# Minibinder mutations against an anti-sigma factor antagonist

The target is an anti-sigma factor antagonist from Actinocrispum wychmicini, or possibly one domain of it.

Target sequence: MVSDGEALLLRYRVAPDVDATIVHVTGEIDLSTSTTFADAMTHALAGRTSVVVVDLEDVTFMGSIGLGQLVKAHDRAARSQRFLRIADGTAAAHRAIEVSGLDQVLSVFATVDDAIAG

Starting binder: MEEEVKKLAEKIVEKVEEYVKNGDGESLESIVDYLYEEYSRVKKRLSPEEQKEFLARLFREIEQLALERFDDEDLKGIWNAIYVIVSSFLARL

Structure prediction before any mutation:
């Protein structure tokens, strides 16, 4: 059985700023929402600001697929000499990033304001 | 459907734990093969929409079990193995 899929388990909003582009992500990142999260990364990186902040403070679950998508986004930013920074809110995304060891690779901050400041 | 998801997720987590702790146990490729064979049996009874739902629930359950069951010290290896299994399985579909 499939209940339809108008349930928005994941949504995002891109908020441009003078020095940064911020993508705010809300909900759950897993296989069922992976296309939406990939789209969020694409739109976050579509601009030209030197800093891109991925705001995961309101993410309630972060699965392995999402972690892979973050690594890809980080690599894309680095190739265009930009900085991808993560605001994890010390919540679900924080633990997923930490246990995967990706905190050694990704630039992680507790809040969006901290991520912007660098 | 939910009980099949939980049983299979439990099996995968058990195999991953053995892989991480055993060193010489069943390879990650073998675990992916096992998952593919089990999924192939289940999907015969599922519509295309149910197949998507089954996989989403399965991977969510595997990852949730790992996060709930293991301390951070053990979890790094287990989580990375799950990532490889999920990625490899999806690439075969």

All structures here are computed, and every binding verdict rests on their modelled interfaces rather than on measurement.

## L55I + R60L

On binder helix 3, Leu55 grazes target Leu31, while Arg60 forms salt bridges with target Glu28 and Asp30 and rests against Phe61. The pair of mutations is predicted to be very damaging, and no reliable pose emerges. Leucine cannot pair with that acidic loop, a plausible cause, though neither mutation is tested alone.

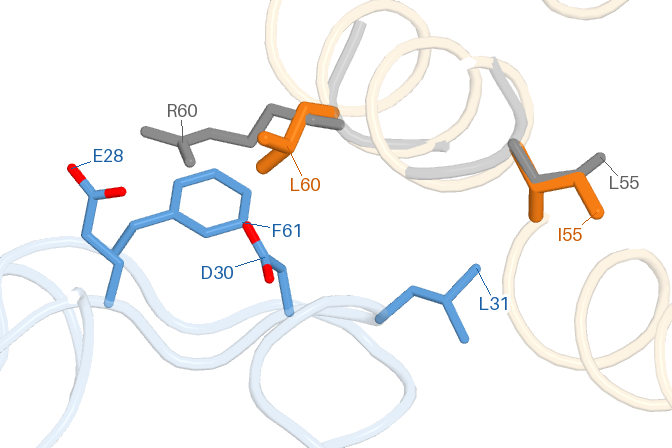
R60L and L55I are laid onto the earlier pose near target Glu28, Asp30, Leu31 and Phe61, with old side chains gray, new ones orange and target residues blue. Throughout, dashed lines are the polar contacts of just the one model drawn; the text follows the consensus of the predictions, so the two can differ.

## L55V

Binder Leu55, at the fringe of target Leu31, becomes valine. By the model, this mutant is far more likely to bind, and it becomes the baseline. Val55 still only grazes Leu31, but binder Ala56, Leu67 and Asp72 gain packing against target Leu31, Phe61 and Val99, respectively, while binder Tyr83 leaves target Gly68. The smaller side chain may let helix 3 settle more closely.

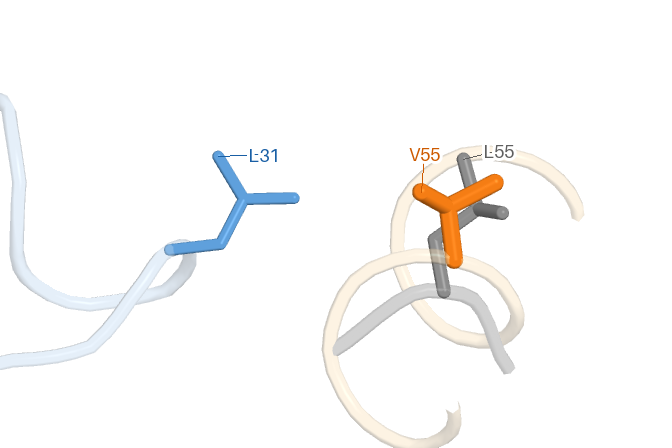
L55V is shown beside target Leu31.

## F70W

Binder Phe70, in the loop between helices 3 and 4, hydrogen-bonds through its backbone to target Arg95. Tryptophan here is predicted to be severely damaging, leaving no dependable pose. A backbone bond needs no particular side chain, so the larger ring may instead disturb the loop's shape.

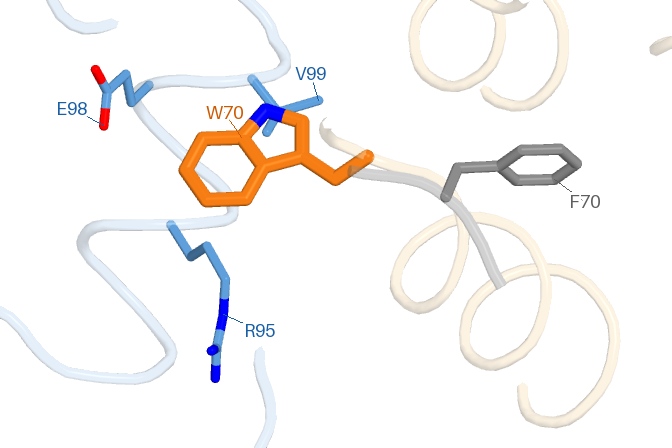
F70W is shown with target Arg95, Glu98 and Val99.

## I62T + V86I

Binder Ile62, on helix 3, has no lasting target contact, and Val86, on helix 4, brushes target Ser64. The mutant is much less likely to bind, by the model, which cannot place it with confidence. Such sparse contacts do not explain the result; altered packing within the binder is possible.

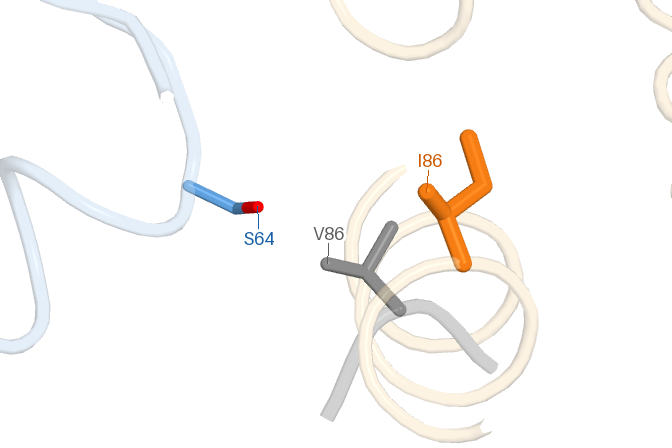
V86I is laid onto the earlier pose beside target Ser64.

## V55M + D72W + N80L

Binder Val55 skims target Leu31. On helix 4, Asp72 forms a salt bridge with target Arg95, packs against Val99 and lies near the like-charged Glu98, while binder Asn80 skims target Ser100. Together the mutations are predicted to be highly damaging, with no trustworthy pose. Losing the salt bridge or adding bulk at position 55 could each contribute.

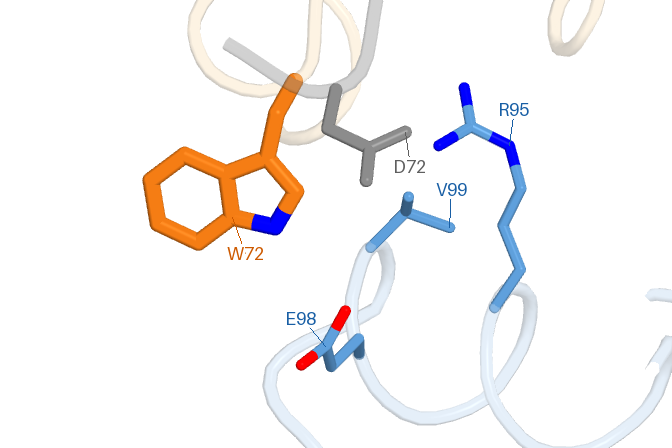
D72W is shown with target Arg95, Glu98 and Val99.

## F59L + F70G

Binder Phe59, on helix 3, leans on target Leu31, and Phe70 makes the backbone bond to target Arg95. The model rates this mutant far less likely to bind. Both new residues retain only glancing contact, and binder Leu67 and Asp72 lose their packing on target Phe61 and Val99. Glycine may leave the loop too flexible, though its effect is not isolated.

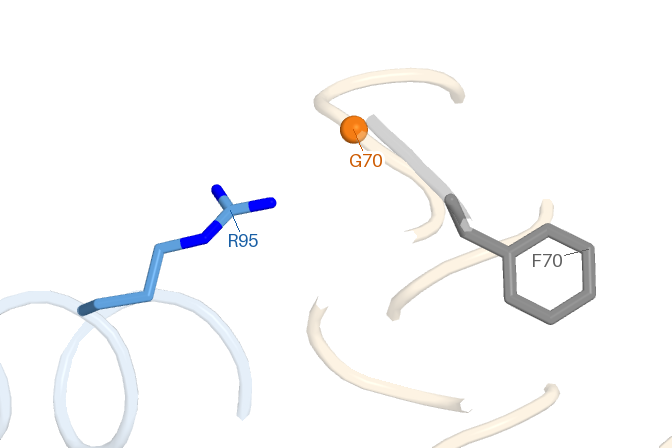
F70G is shown beside target Arg95.

## E63N + L67K + L75P

On binder helix 3, Glu63 lies against target Gly63 and hydrogen-bonds to both the backbone and side chain of Ser64. Binder Leu67 contacts target Phe61 and bonds through its backbone to Arg95, while binder Leu75, on helix 4, meets target Val99. The combination is predicted to be very damaging and yields no credible pose. Each mutation is suspect: asparagine has less reach, lysine brings positive charge near Arg95, and proline disrupts helices.

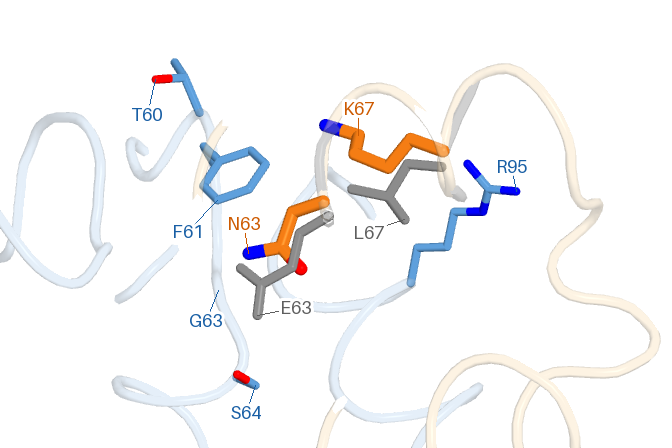
E63N and L67K are laid onto the earlier pose with target Thr60, Phe61, Gly63, Ser64 and Arg95.

## V16I + E26I + S40T

Binder Val16 on helix 1, Glu26 in a loop and Ser40 on helix 2 make no sustained target contact. This mutant is less likely to bind, by the model. The new residues also stay clear, yet binder Phe59 and Leu67 lose their packing on target Leu31 and Phe61, suggesting an indirect shift of helix 3.

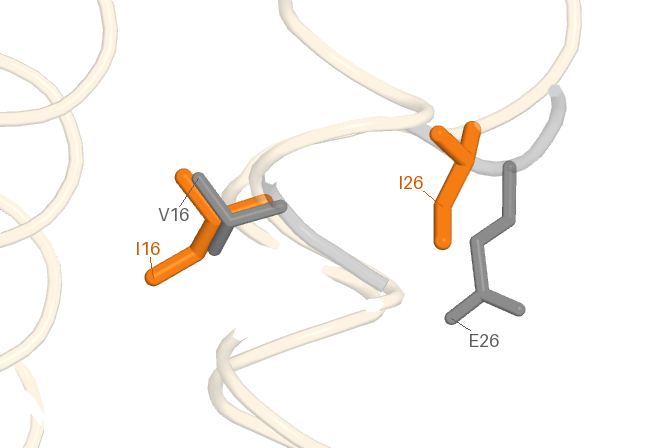
V16I and E26I are shown, with no target residue close enough to draw.

## I12V + F59A + F70L

Binder Ile12, on helix 1, is away from the target; binder Phe59 contacts target Leu31, and binder Phe70 bonds to target Arg95. These mutations are predicted to be damaging. Ala59 loses Leu31, although Leu70 keeps the backbone bond and binder Glu63 gains packing on target Ser64. Three smaller hydrophobic side chains may also leave the binder less well supported internally.

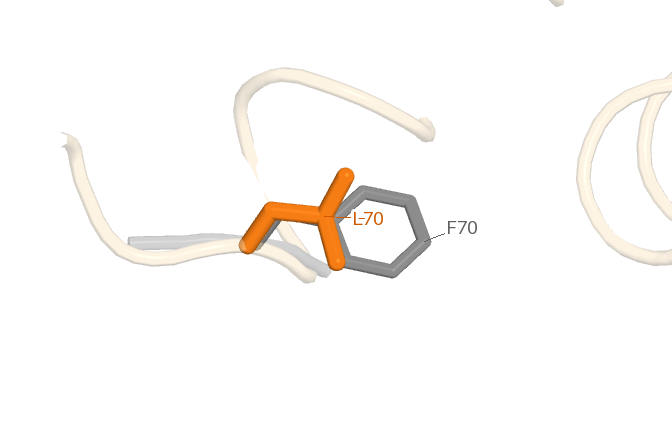
F70L is shown, with no target residue close enough to draw.

## L67Q + F70A + L75I

Binder Leu67 and Leu75 cover target Phe61 and Val99, and the backbones of binder Leu67 and Phe70 hold target Arg95. By the model, binding becomes far less likely, and the pose is uncertain. Polar glutamine is probably a poor partner for Phe61, but the trimmed loop residue and the branched isoleucine may share the cost.

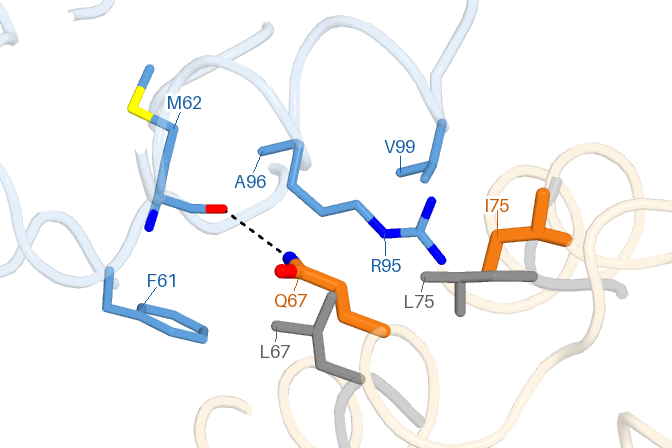
L67Q and L75I are shown with target Phe61, Met62, Arg95, Ala96 and Val99.

## A56M + L90M

Binder Ala56, on helix 3, sits against target Leu31 and Ser32, and Leu90, on helix 4, also meets Leu31. The two methionines are predicted to be damaging. They keep the same partners, but binder Trp79 loses target Ser100. Longer side chains near Leu31 may nudge the binder out of position.

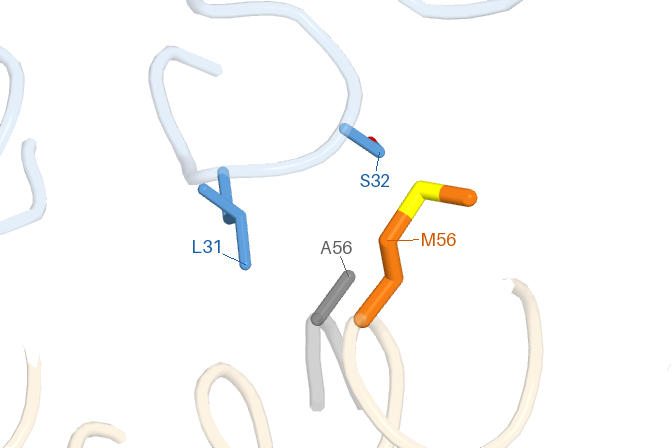
A56M is shown with target Leu31 and Ser32.

## V42I + V55L + L65Q

Binder Val42 on helix 2 and Leu65 on helix 3 have no stable target contact, while Val55 grazes target Leu31. The model finds this mutant much less likely to bind. Leu55 still grazes Leu31, the other two stay clear, and binder Leu67 loses target Phe61. That contact arrived with L55V, so the reversal probably contributes.

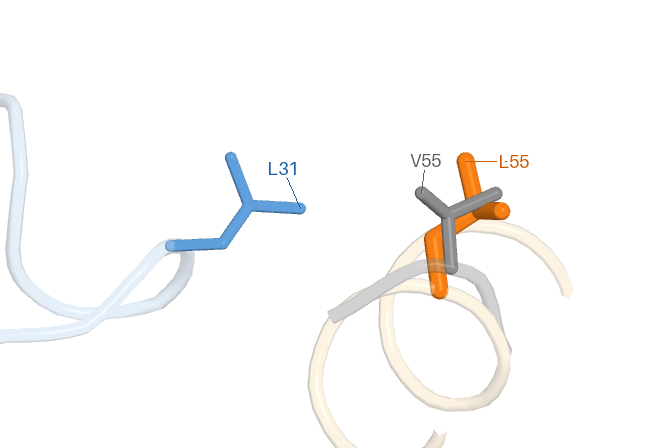
V55L is shown beside target Leu31.

## W79L

Binder Trp79, on helix 4, spans target Gly63, Leu67, Val99 and Ser100. Leucine is predicted to be severely damaging. It only brushes Val99, and binder Ala56 and Leu67 lose target Leu31 and Phe61. Leucine is hydrophobic but apparently too small to bridge the two target helices as the indole ring does.

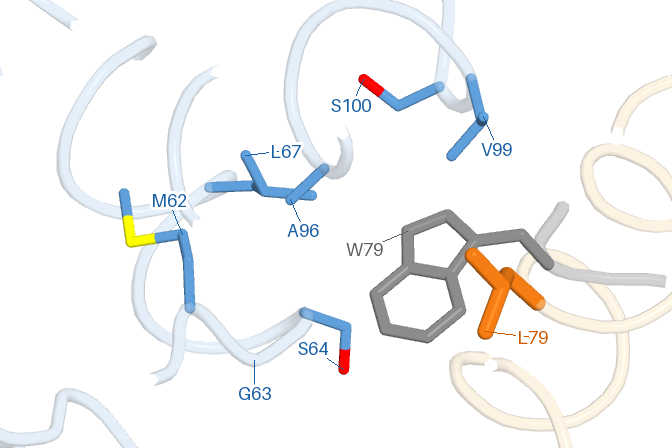
W79L is shown with target Met62, Gly63, Ser64, Leu67, Ala96, Val99 and Ser100.

## D24K + K52E + L67Y

Binder Asp24, in a loop, and Lys52, on helix 3, have no regular target partner; binder Leu67 touches target Phe61 and bonds to Arg95. The mutations are predicted to be tolerated, with little net change, and the baseline stays. Tyr67 keeps those contacts, packs against Arg95 and hydrogen-bonds to the backbone of target Met62. A ring evidently fits, though the charge reversals, both out of contact, could mask a benefit.

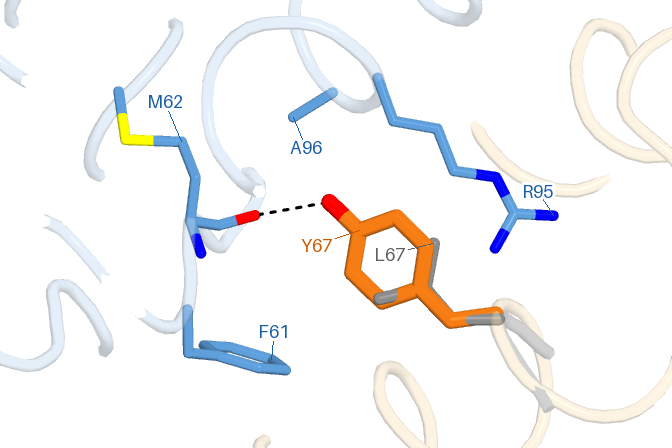
L67Y is shown with target Phe61, Met62, Arg95 and Ala96.

## K52F + F59A + L67F

Along binder helix 3, Lys52 lacks a target partner, Phe59 contacts target Leu31, and Leu67 meets target Phe61 and Arg95. This mutant is more likely to bind, by the model, and all three mutations enter the baseline. Phe52 covers target Leu31 and Ser32, perhaps compensating for the contact Ala59 gives up. Phe67 keeps the backbone bond and packs against target Phe61, Arg95 and Ala96. The rings plausibly bury more surface, but no single mutation can take the credit.

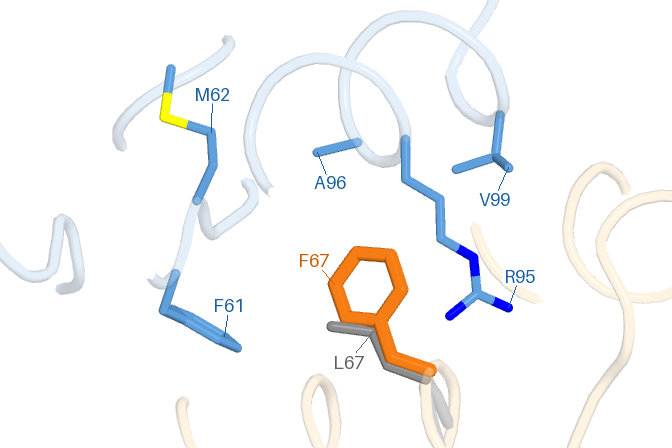
L67F is shown with target Phe61, Met62, Arg95, Ala96 and Val99.

## G23P + D24G

Binder Gly23 and Asp24 lie in the loop after helix 1, away from the target. The pair is predicted to be advantageous and joins the baseline. Neither new residue reaches the target, and binder Trp79 loses target Gly63, so contacts do not explain the gain. Proline followed by glycine may stabilize the turn.

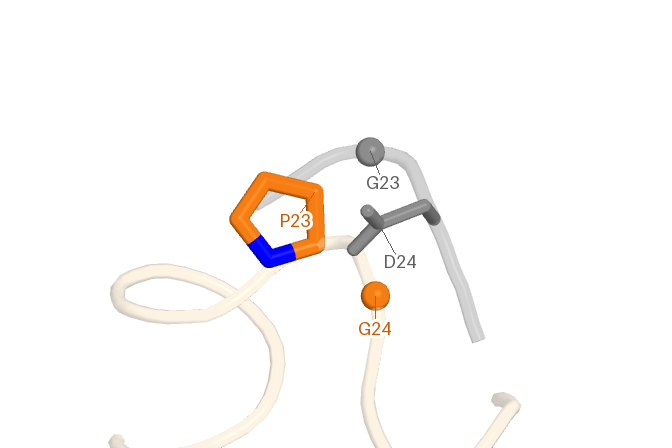
G23P and D24G are shown, with no target residue close enough to draw.

## I62T + W79L + S87E

Binder Trp79 now spans target Ser64, Leu67, Val99 and Ser100, while binder Ile62 and Ser87, on helices 3 and 4, have no persistent target contact. By the model, the mutant is far less likely to bind. Leu79 just reaches Val99, and binder Lys76 loses that residue, although binder Leu90 picks up target Leu31. The missing indole is the likeliest cause, given its earlier test.

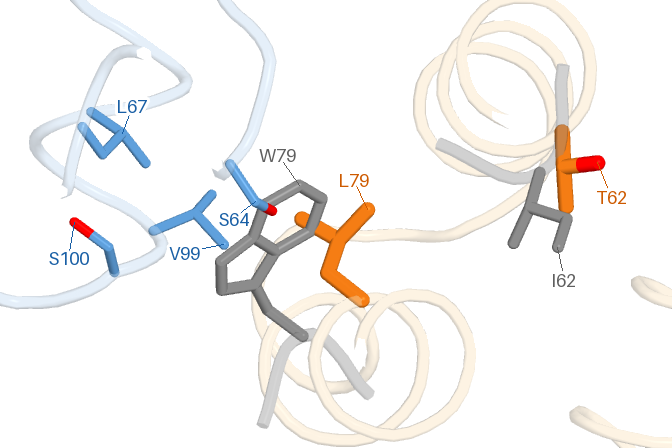
W79L and I62T are shown with target Ser64, Leu67, Val99 and Ser100.

## W79L

Binder Trp79, against target Ser64, Leu67, Val99 and Ser100, is now the only residue changed. The mutation is predicted to be very damaging, with leucine again only skimming Val99. A large loss therefore needs neither I62T nor S87E, and the added phenylalanines do not appear to cover for tryptophan.

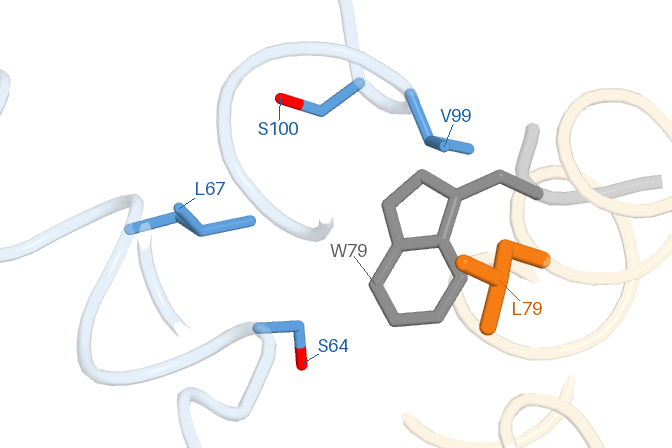
W79L is shown with target Ser64, Leu67, Val99 and Ser100.

## The resulting design and the target's preferences

The best design carries G23P + D24G + K52F + L55V + F59A + L67F. By the model, it is far more likely to bind than the starting binder, and its pose is confident.

Final binder: MEEEVKKLAEKIVEKVEEYVKNPGGESLESIVDYLYEEYSRVKKRLSPEEQFEFVARLAREIEQLAFERFDDEDLKGIWNAIYVIVSSFLARL

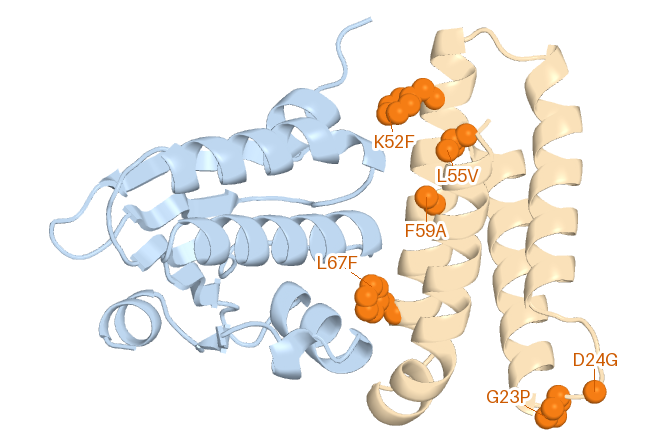
The final complex shows the target in pale blue and the binder in pale orange, with side chains changed from the start as orange spheres.

The predictions favor an interface carried by binder helices 3 and 4. The firmest evidence, from single mutations, supports tryptophan at 79 across target Leu67 and Val99, valine rather than leucine at 55, and phenylalanine rather than tryptophan at 70. Grouped mutations suggest an aromatic ring at 67 between target Phe61 and Arg95, and phenylalanine at 52 with a small residue at 56 over target Leu31 and Ser32. Phe59 appears dispensable in that setting.

Polar contacts in the favored model match the target's charges: binder Arg60 with target Glu28 and Asp30, binder Asp72 with target Arg95, and binder Lys76 with target Glu98. Binder Glu63 hydrogen-bonds to target Ser64, while binder Leu75 and Tyr83 pack against target Val99 and Ser64. None of these is tested alone.

The predictions argue against shrinking Trp79 or enlarging Phe70. More tentatively, they disfavor removing the charges at 60, 63 and 72, putting lysine or glutamine at 67, or placing proline within helix 4. Positions away from the target also deserve care, since mutations there move the predicted outcome in both directions.